The target is a bacterial UDP-glucose 4-epimerase.

Target sequence: MGMPNNLLPFVAQVAVGRREFLNIWGNDYDTPDGTGVRDYIHVSDLALGHLKALERLENYAECVSINLGTGVGYSVLDMVWAFEKASGKNVPFKIAERRPGDIASCYADPGQALVLLGWRAERNLETMCQDAWRWQSANPHGYDAAA

Starting binder sequence: LKNQTQLKWKPPKNYSEVYKKLKELLEKYEKAIKTGDYEERRKAKEAIIDFLKKHGLMPPDSEVYGQ

Computed backbone of the complex, before any changes:
């Protein structure tokens, strides 16, 4: 569904010069800075949330609606600036037209996850960017953003 | 507006097997972090995501943001 799973890797690749610039698909949304807002969750936190659900909800007879997210919305520009801070590198970007079907804002309400599972995401945007920079800088030629 | 991503969590038939495998995948991911192998880290992350999708533990239409 769109590009969201790829944003942080693309930002990192731009920062090290493997991509010339980041495309930002619209900056006229009804959000604080005009760019899209999403809930970015670290894969470790996501996996731990599912492990907790499997432990605590093993015997539930019916579907349960649970949001495994951080509960914080960050814009594309928030991600760019957080990564520039973590890396000390510039992340040049170009504004392009909105993609059809993209929405302005989409982020989780993890209240049920906390109540039912005793789980919350523990990694924030700063930590994710610091980790991403550590890996990208240590492996400048090893990451391929294709597909 | 109704812009929230929500996982409609449904218990898998094989809880024990799903739990064991997901735990193994996470451990593999964490090991790749410790060894510094960027390609293994990427593959392990993709394996976790694909596994969750396969078992209906991540809605196909939800926006999933991760490293």
């Amino acid at each position: 569904m769109g590009m969201p799973n790829n944003l942080l890797p693309f930002v990192a690749q731009v920062a090290v010069g493997r991509r010339e610039f980041l495309n930002i698909w619209g900056n006229d949304y009804d959000t604080p800075d005009g760019t899209g807002v999403r809930d970015y969750i670290h894969v470790s936190d996501l996996a731990l949330g599912h492990l907790k659900a499997l432990e605590r909800l093993e015997n539930y007879a019916e579907c349960v609606s649970i949001n495994l997210g951080t509960g914080v919305g960050y814009s594309v520009l928030d991600m760019v600036w957080a990564f520039e801070k973590a890396s000390g590198k510039n992340v040049p970007f170009k504004i392009a037209e909105r993609r059809p079907g993209d929405i302005a804002s989409c982020y989780a309400d993890p209240g049920q996850a906390l109540v039912l599972l005793g789980w919350r995401a523990e990694r924030n945007l700063e930590t994710m960017c610091q980790d991403a920079w550590r890996w990208q800088s240590a492996n400048p030629h090893g990451y391929d953003a294709a597909a | 507006l109704k812009n929230q991503t929500q996982l409609k969590w449904k218990p898998p038939k094989n809880y024990s097997e799903v739990y064991k495998k997901l735990k193994e995948l996470l451990e593999k991911y964490e090991k790749a972090i410790k060894t510094g192998d960027y390609e293994e880290r990427r593959k392990a992350k993709e394996a976790i995501i694909d596994f969750l999708k396969k078992h209906g533990l991540m809605p196909p239409d939800s926006e999933v943001y991760g490293q």

All structures and effects on binding described here are computed, and none has been checked by experiment.

## Step 1: Positions 57 and 63

L57I + E63Y is predicted to weaken binding, so the starting design remains the current lead. Both changes lie in the binder's C-terminal loop. I57 rests against target H50 but lacks the backbone hydrogen bond that L57 makes to it. Where E63 only grazes the target, Y63 meets target P4 and Y40 and bonds to the I41 backbone. Binder Y65 loses Y40, suggesting that the tyrosines compete for one site.

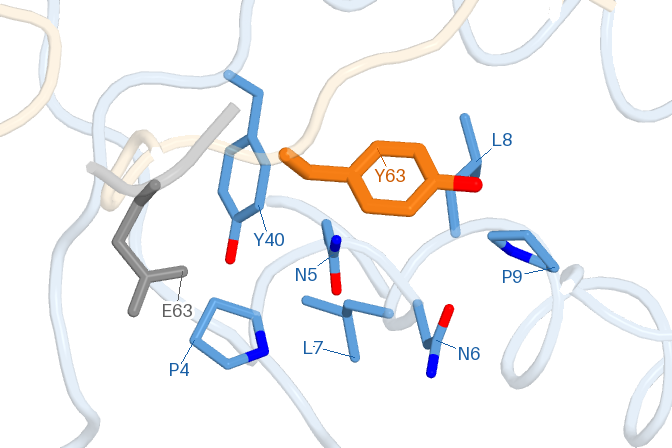
E63Y near target P4 and Y40, with the old binder overlaid on the new pose, the old side chain gray, the new one orange and target residues blue. In every panel, a dashed line is a polar contact in that particular model; only those that persist from model to model count as bonds in the text.

## Step 2: Positions 9 and 15

W9I + Y15I leaves predicted binding about the same and is not kept. On the binder's strand, I9 gives up target A53 and L54 for Y60 and I66, retaining L57, V64 and the backbone bond to V64. In the first helix, I15 touches target E58 as the tyrosine does. Aliphatic side chains apparently can stand in for these rings.

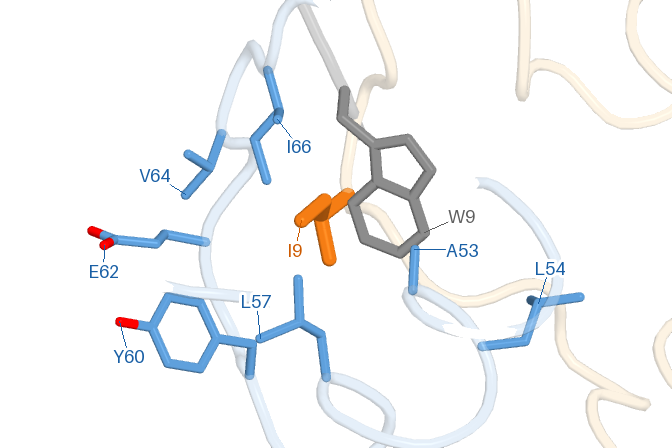
W9I among target A53, L54, L57, Y60, V64 and I66.

## Step 3: Positions 38 and 41

Y38E + R41K, in the binder's second helix, is predicted to impair binding and is dropped. Y38 spreads across target W135, N139, G142 and Y143, whereas E38 reaches only W135. Since K41 preserves the arginine's contact with target W135, loss of the broad aromatic surface is the likelier cause.

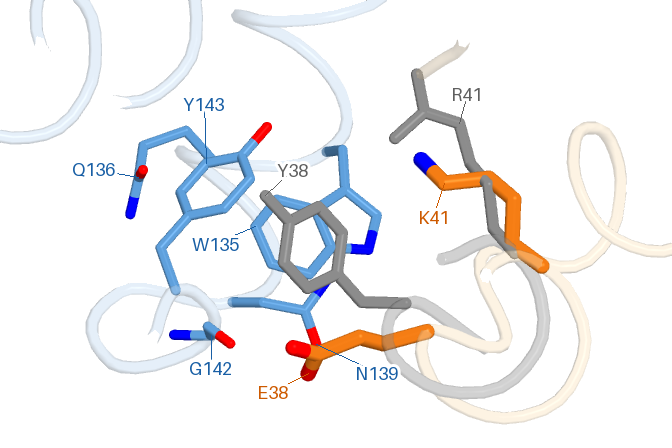
Y38E + R41K beside target W135, N139, G142 and Y143.

## Step 4: Positions 19 and 57

With Y19L + L57F, binding is predicted to weaken sharply, and the current lead stands. In the first helix, Y19 lies against target L51, L54 and E55 and hydrogen-bonds to E55. Leucine, shorter and without a hydroxyl, keeps only L54. In the loop, F57 trades a backbone bond to target H50 for packing against H50 and L54, while binder P12 loses L54. The missing tyrosine is a plausible cause, though it is not tested alone.

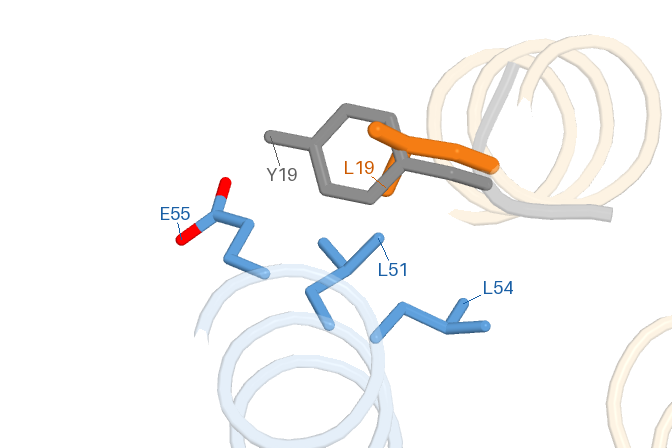
Y19L facing target L51, L54 and E55.

## Step 5: Positions 6, 18 and 65

Q6T + V18I + Y65K is predicted to impair binding and is set aside. On the strand, Q6 meets target S65 and N67, but T6 only skims S65; helical I18 keeps the valine's contact with target L54. Loop residue Y65 lies against target R38 and Y40 and bonds to the I41 backbone, whereas K65 merely brushes M3 and R99. The binder shifts toward target M1 and P4, perhaps because a flexible, charged lysine anchors the loop poorly.

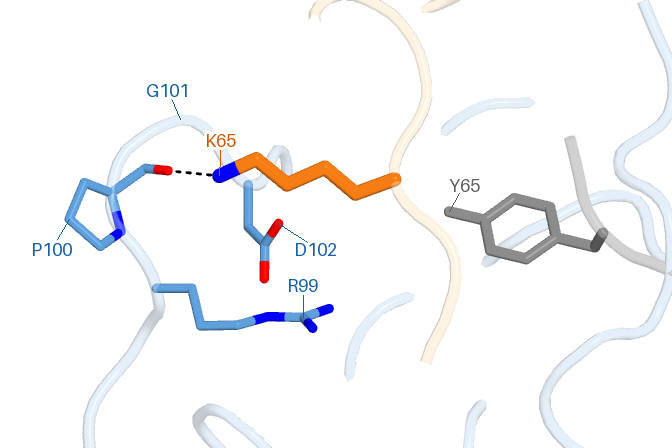
Y65K near target R99 to D102, with the old binder overlaid on the new pose.

## Step 6: Positions 32, 58 and 63

A32Q + M58N + E63I is predicted to weaken binding and is not retained. Helical position 32 grazes target W135 before and after. In the loop, N58 loses the methionine's faint contact with target L46, and I63 settles against target D39 instead of skimming P4 and R38. These small differences do not explain the result.

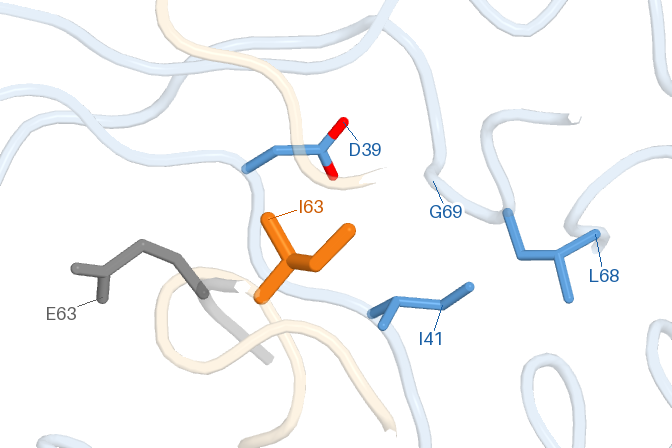
E63I near target D39, I41, L68 and G69, with the old binder overlaid on the new pose.

## Step 7: Positions 22, 38 and 48

L22Y + Y38K + I48S is predicted to impair binding severely and is discarded. The variant cannot be placed reliably, so only the old contacts of these helical residues are informative: L22 with target H50 and L51, Y38 with the patch around W135, and I48 with V43. Crowding at 22, loss of the ring at 38 and a small polar residue at 48 could each contribute.

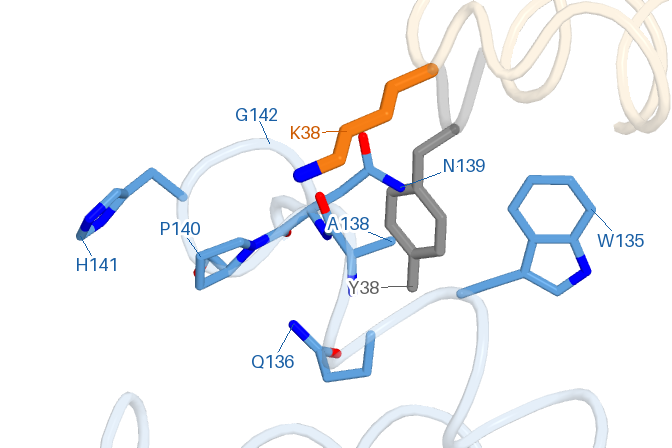
Y38K near target W135, N139 and G142, with the variant overlaid on the earlier pose.

## Step 8: Positions 3 and 22

N3Q + L22A is predicted to weaken binding, leaving the current lead in place. In the N-terminal loop, N3 touches target I103 and hydrogen-bonds to the S105 backbone; the longer Q3 only brushes C106. A22 hardly reaches target L51 and L54, where leucine fits against H50 and L51. Binder Y29 and I48 also lose target H42 and V43, respectively, so L22 may help seat both helices.

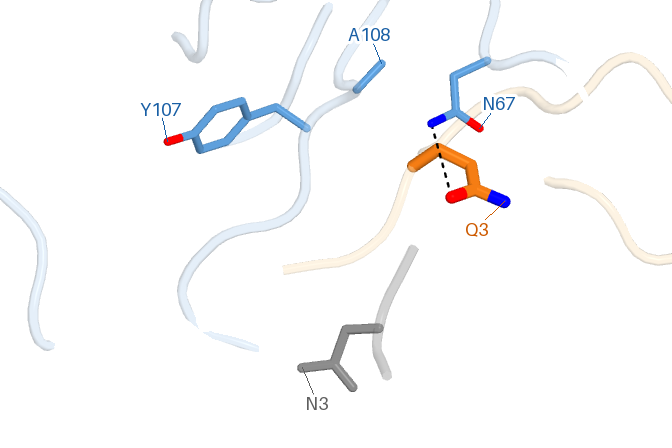
N3Q near target N67, Y107 and A108, with the old binder overlaid on the new pose.

## Step 9: Positions 3 and 52

For N3F + L52Y, binding is predicted to weaken greatly, and neither change is kept. No trustworthy bound arrangement emerges. Phenylalanine cannot reproduce the side-chain hydrogen bond from N3 to target S105, and tyrosine may be too bulky where L52, in the second helix, meets target L46 and H50.

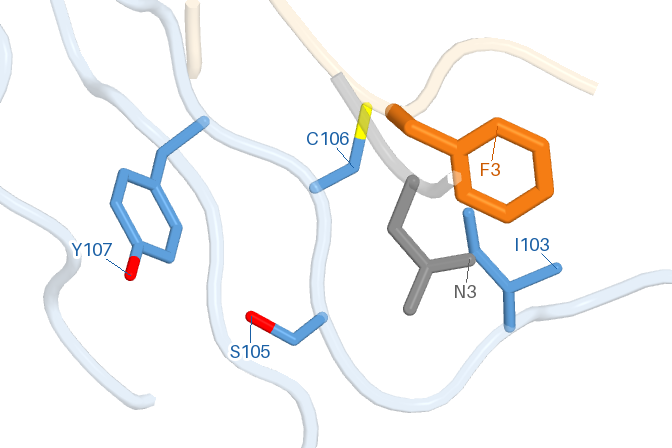
N3F near target I103, S105 and C106, with the variant overlaid on the earlier pose.

## Step 10: Positions 33 and 61

I33R + D61T has little effect on predicted binding and is not carried forward. In the first helix, R33 exchanges the isoleucine's contact with target W135 for a salt bridge to D131, but approaches the positive charge of target R123. Loop position 61, previously free, now touches target C106, and binder W9 and E63 gain contacts. Repulsion and lost packing may offset these gains.

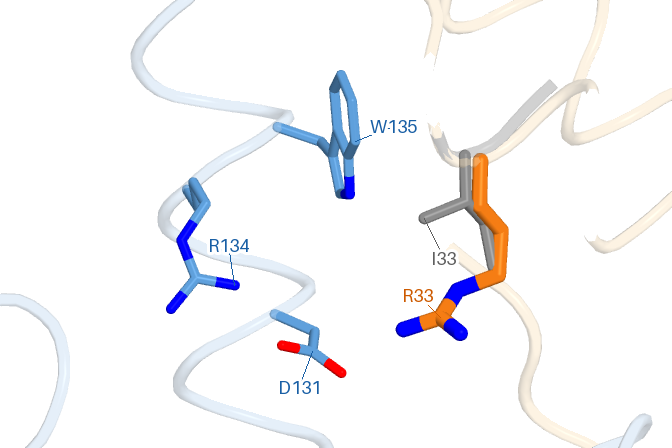
I33R beside target D131, R134 and W135.

## Step 11: Positions 7 and 65

Predicted binding is essentially unchanged by L7F + Y65L, so the current lead stays. On the strand, F7 loses the leucine's backbone pairing with target I66 and its contact with L68, bonding to N67 instead. L65 keeps target Y40 and the I41 bond, exchanges R38 for M79 and M128, and adds a backbone bond to V43. A loss on the strand may balance a gain in the loop, or both changes may be neutral.

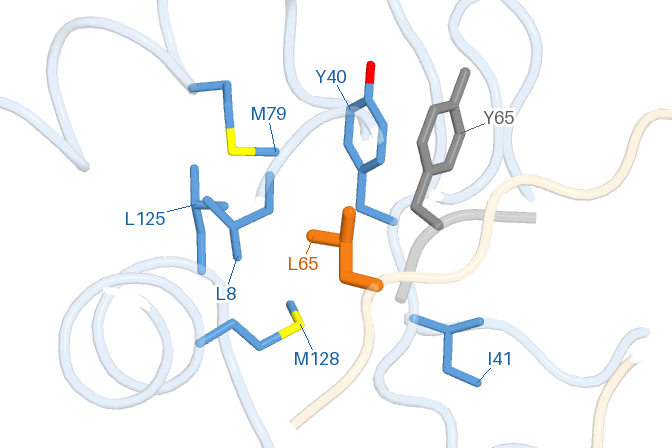
Y65L among target Y40, I41, M79 and M128, with the old binder overlaid on the new pose.

## Step 12: Positions 39, 45 and 67

E39K + K45R + Q67F is predicted to improve binding and becomes the current lead. At the binder's C-terminus, Q67 touches target L8 and A132. F67 keeps both, adds H42, M128 and D131, and forms backbone hydrogen bonds with I41 and V43. In the second helix, K39 stays marginal near target D144, and R45 preserves the contact with V43. Binder L57 loses its bond to target H50. The ring probably secures the tail in a largely nonpolar site, although its effect is not isolated.

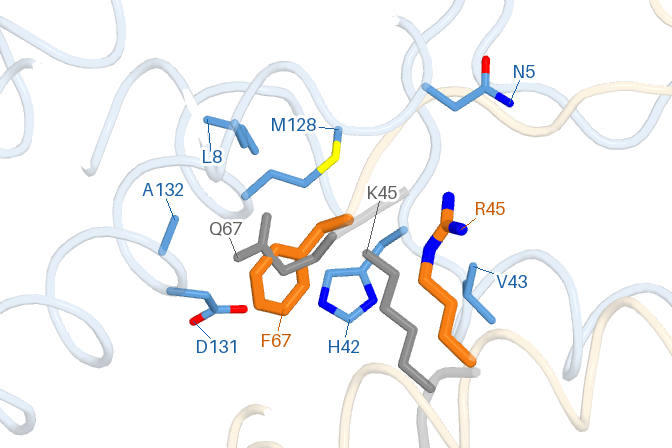
Q67F + K45R with target L8, H42, V43, M128, D131 and A132.

## Step 13: Positions 1, 49 and 66

L1R + I49R + G66P is predicted to impair binding heavily and is rejected. Position 1 remains free, helical R49 loses the isoleucine's light touch on target V43, and P66 loses the glycine's faint contacts around target Y40 and I41. Binder L7 and W9 also lose target L68 and V64, respectively. Proline may restrict the backbone beside binder F67, or arginine may disturb helix packing; the contacts cannot settle this.

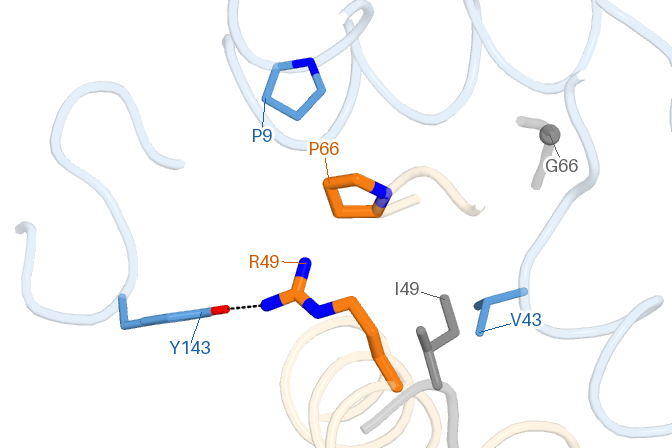
G66P + I49R with target P9, V43 and Y143, the old binder overlaid on the new pose.

## Step 14: Positions 1 and 15

L1Q + Y15M is predicted to strengthen binding, and both changes join the current lead. Unlike L1, Q1 lightly touches target S105 to Y107. In the first helix, M15 gives up the tyrosine's hydrogen bond to target E58 but stays against that residue and also reaches L54, a nonpolar surface that may suit flexible methionine. Binder L57 and M58 also gain contacts with target H50, so the source of the benefit is uncertain.

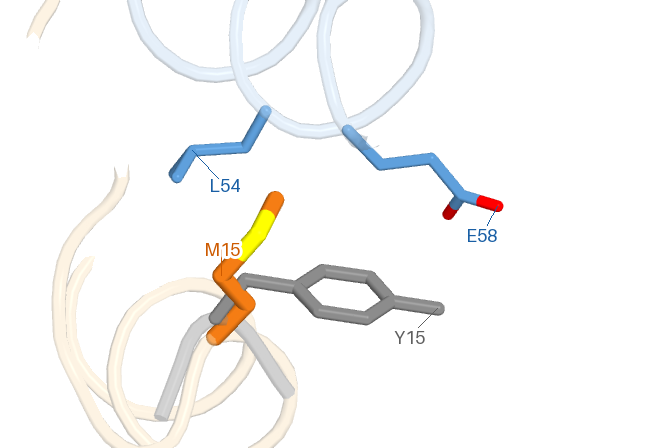
Y15M beside target L54 and E58.

## Step 15: Positions 30, 48 and 52

E30D + I48E + L52G is predicted to weaken binding drastically and is dropped. In the first helix, the shorter D30 keeps a hydrogen bond to target S44 but loses the salt bridge to R123. In the second, E48 gains a hydrogen bond to target H50 but puts a charge where isoleucine meets nonpolar V43 and A47. G52 abandons the leucine's contacts with target L46 and H50 and may loosen the helix.

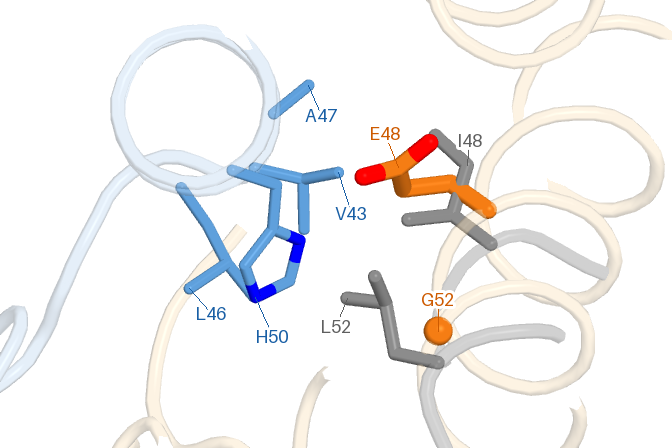
I48E + L52G facing target V43, L46, A47 and H50.

## Step 16: Positions 57 and 65

L57F + Y65L is predicted to improve binding and is adopted. In the C-terminal loop, F57 lies against target H50 in place of a backbone bond. L65 releases target M3 and P4, gains N6, and keeps N5, R38, Y40 and the I41 backbone bond; binder G66 also bonds to target N6. Both changes appear earlier without benefit, which suggests that their partners there, Y19L and L7F, or the earlier sequence context shape those outcomes.

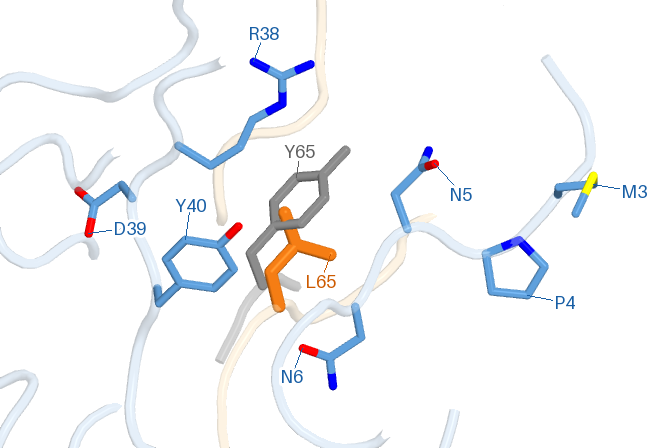
Y65L among target M3 to N6 and R38 to Y40.

## The resulting design

The best design carries L1Q + Y15M + E39K + K45R + L57F + Y65L + Q67F. It is predicted to bind far better than the starting design, with a confidently modelled interface.

Final binder sequence: QKNQTQLKWKPPKNMSEVYKKLKELLEKYEKAIKTGDYKERRKAREAIIDFLKKHGFMPPDSEVLGF

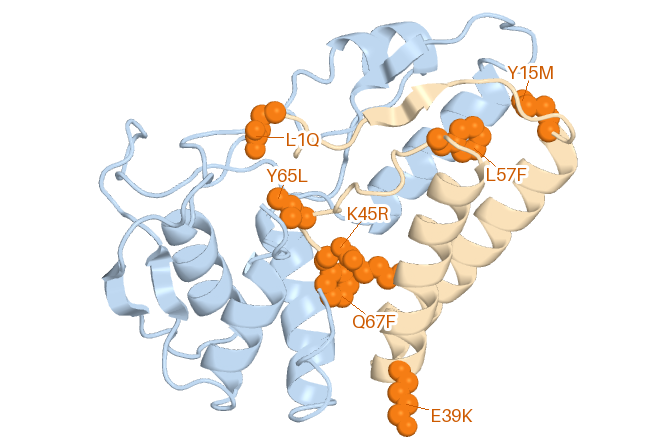
The final complex, with the target pale blue, the binder pale orange and side chains that differ from the start as orange spheres.

The predictions favor a nonpolar face against the target helix from V43 to E55: leucines at binder positions 22, 26 and 52, isoleucine at 48, methionine at 15 and phenylalanine at 57. Around it, they favor Y19 bonding to target E55, E30 reaching target R123, an aromatic ring at 38 over target W135, and a small polar asparagine at 3. Backbone pairing holds binder L7 and W9 to target I66 and V64, and binder L65 and F67 to target I41 and V43, with hydrophobic side chains at all four positions.

The predictions disfavor shrinking or enlarging binder L22 and L52, making 48 polar, placing charge at 38, 49 or 65, and putting proline at 66. Because every step combines changes, each of these preferences is an inference.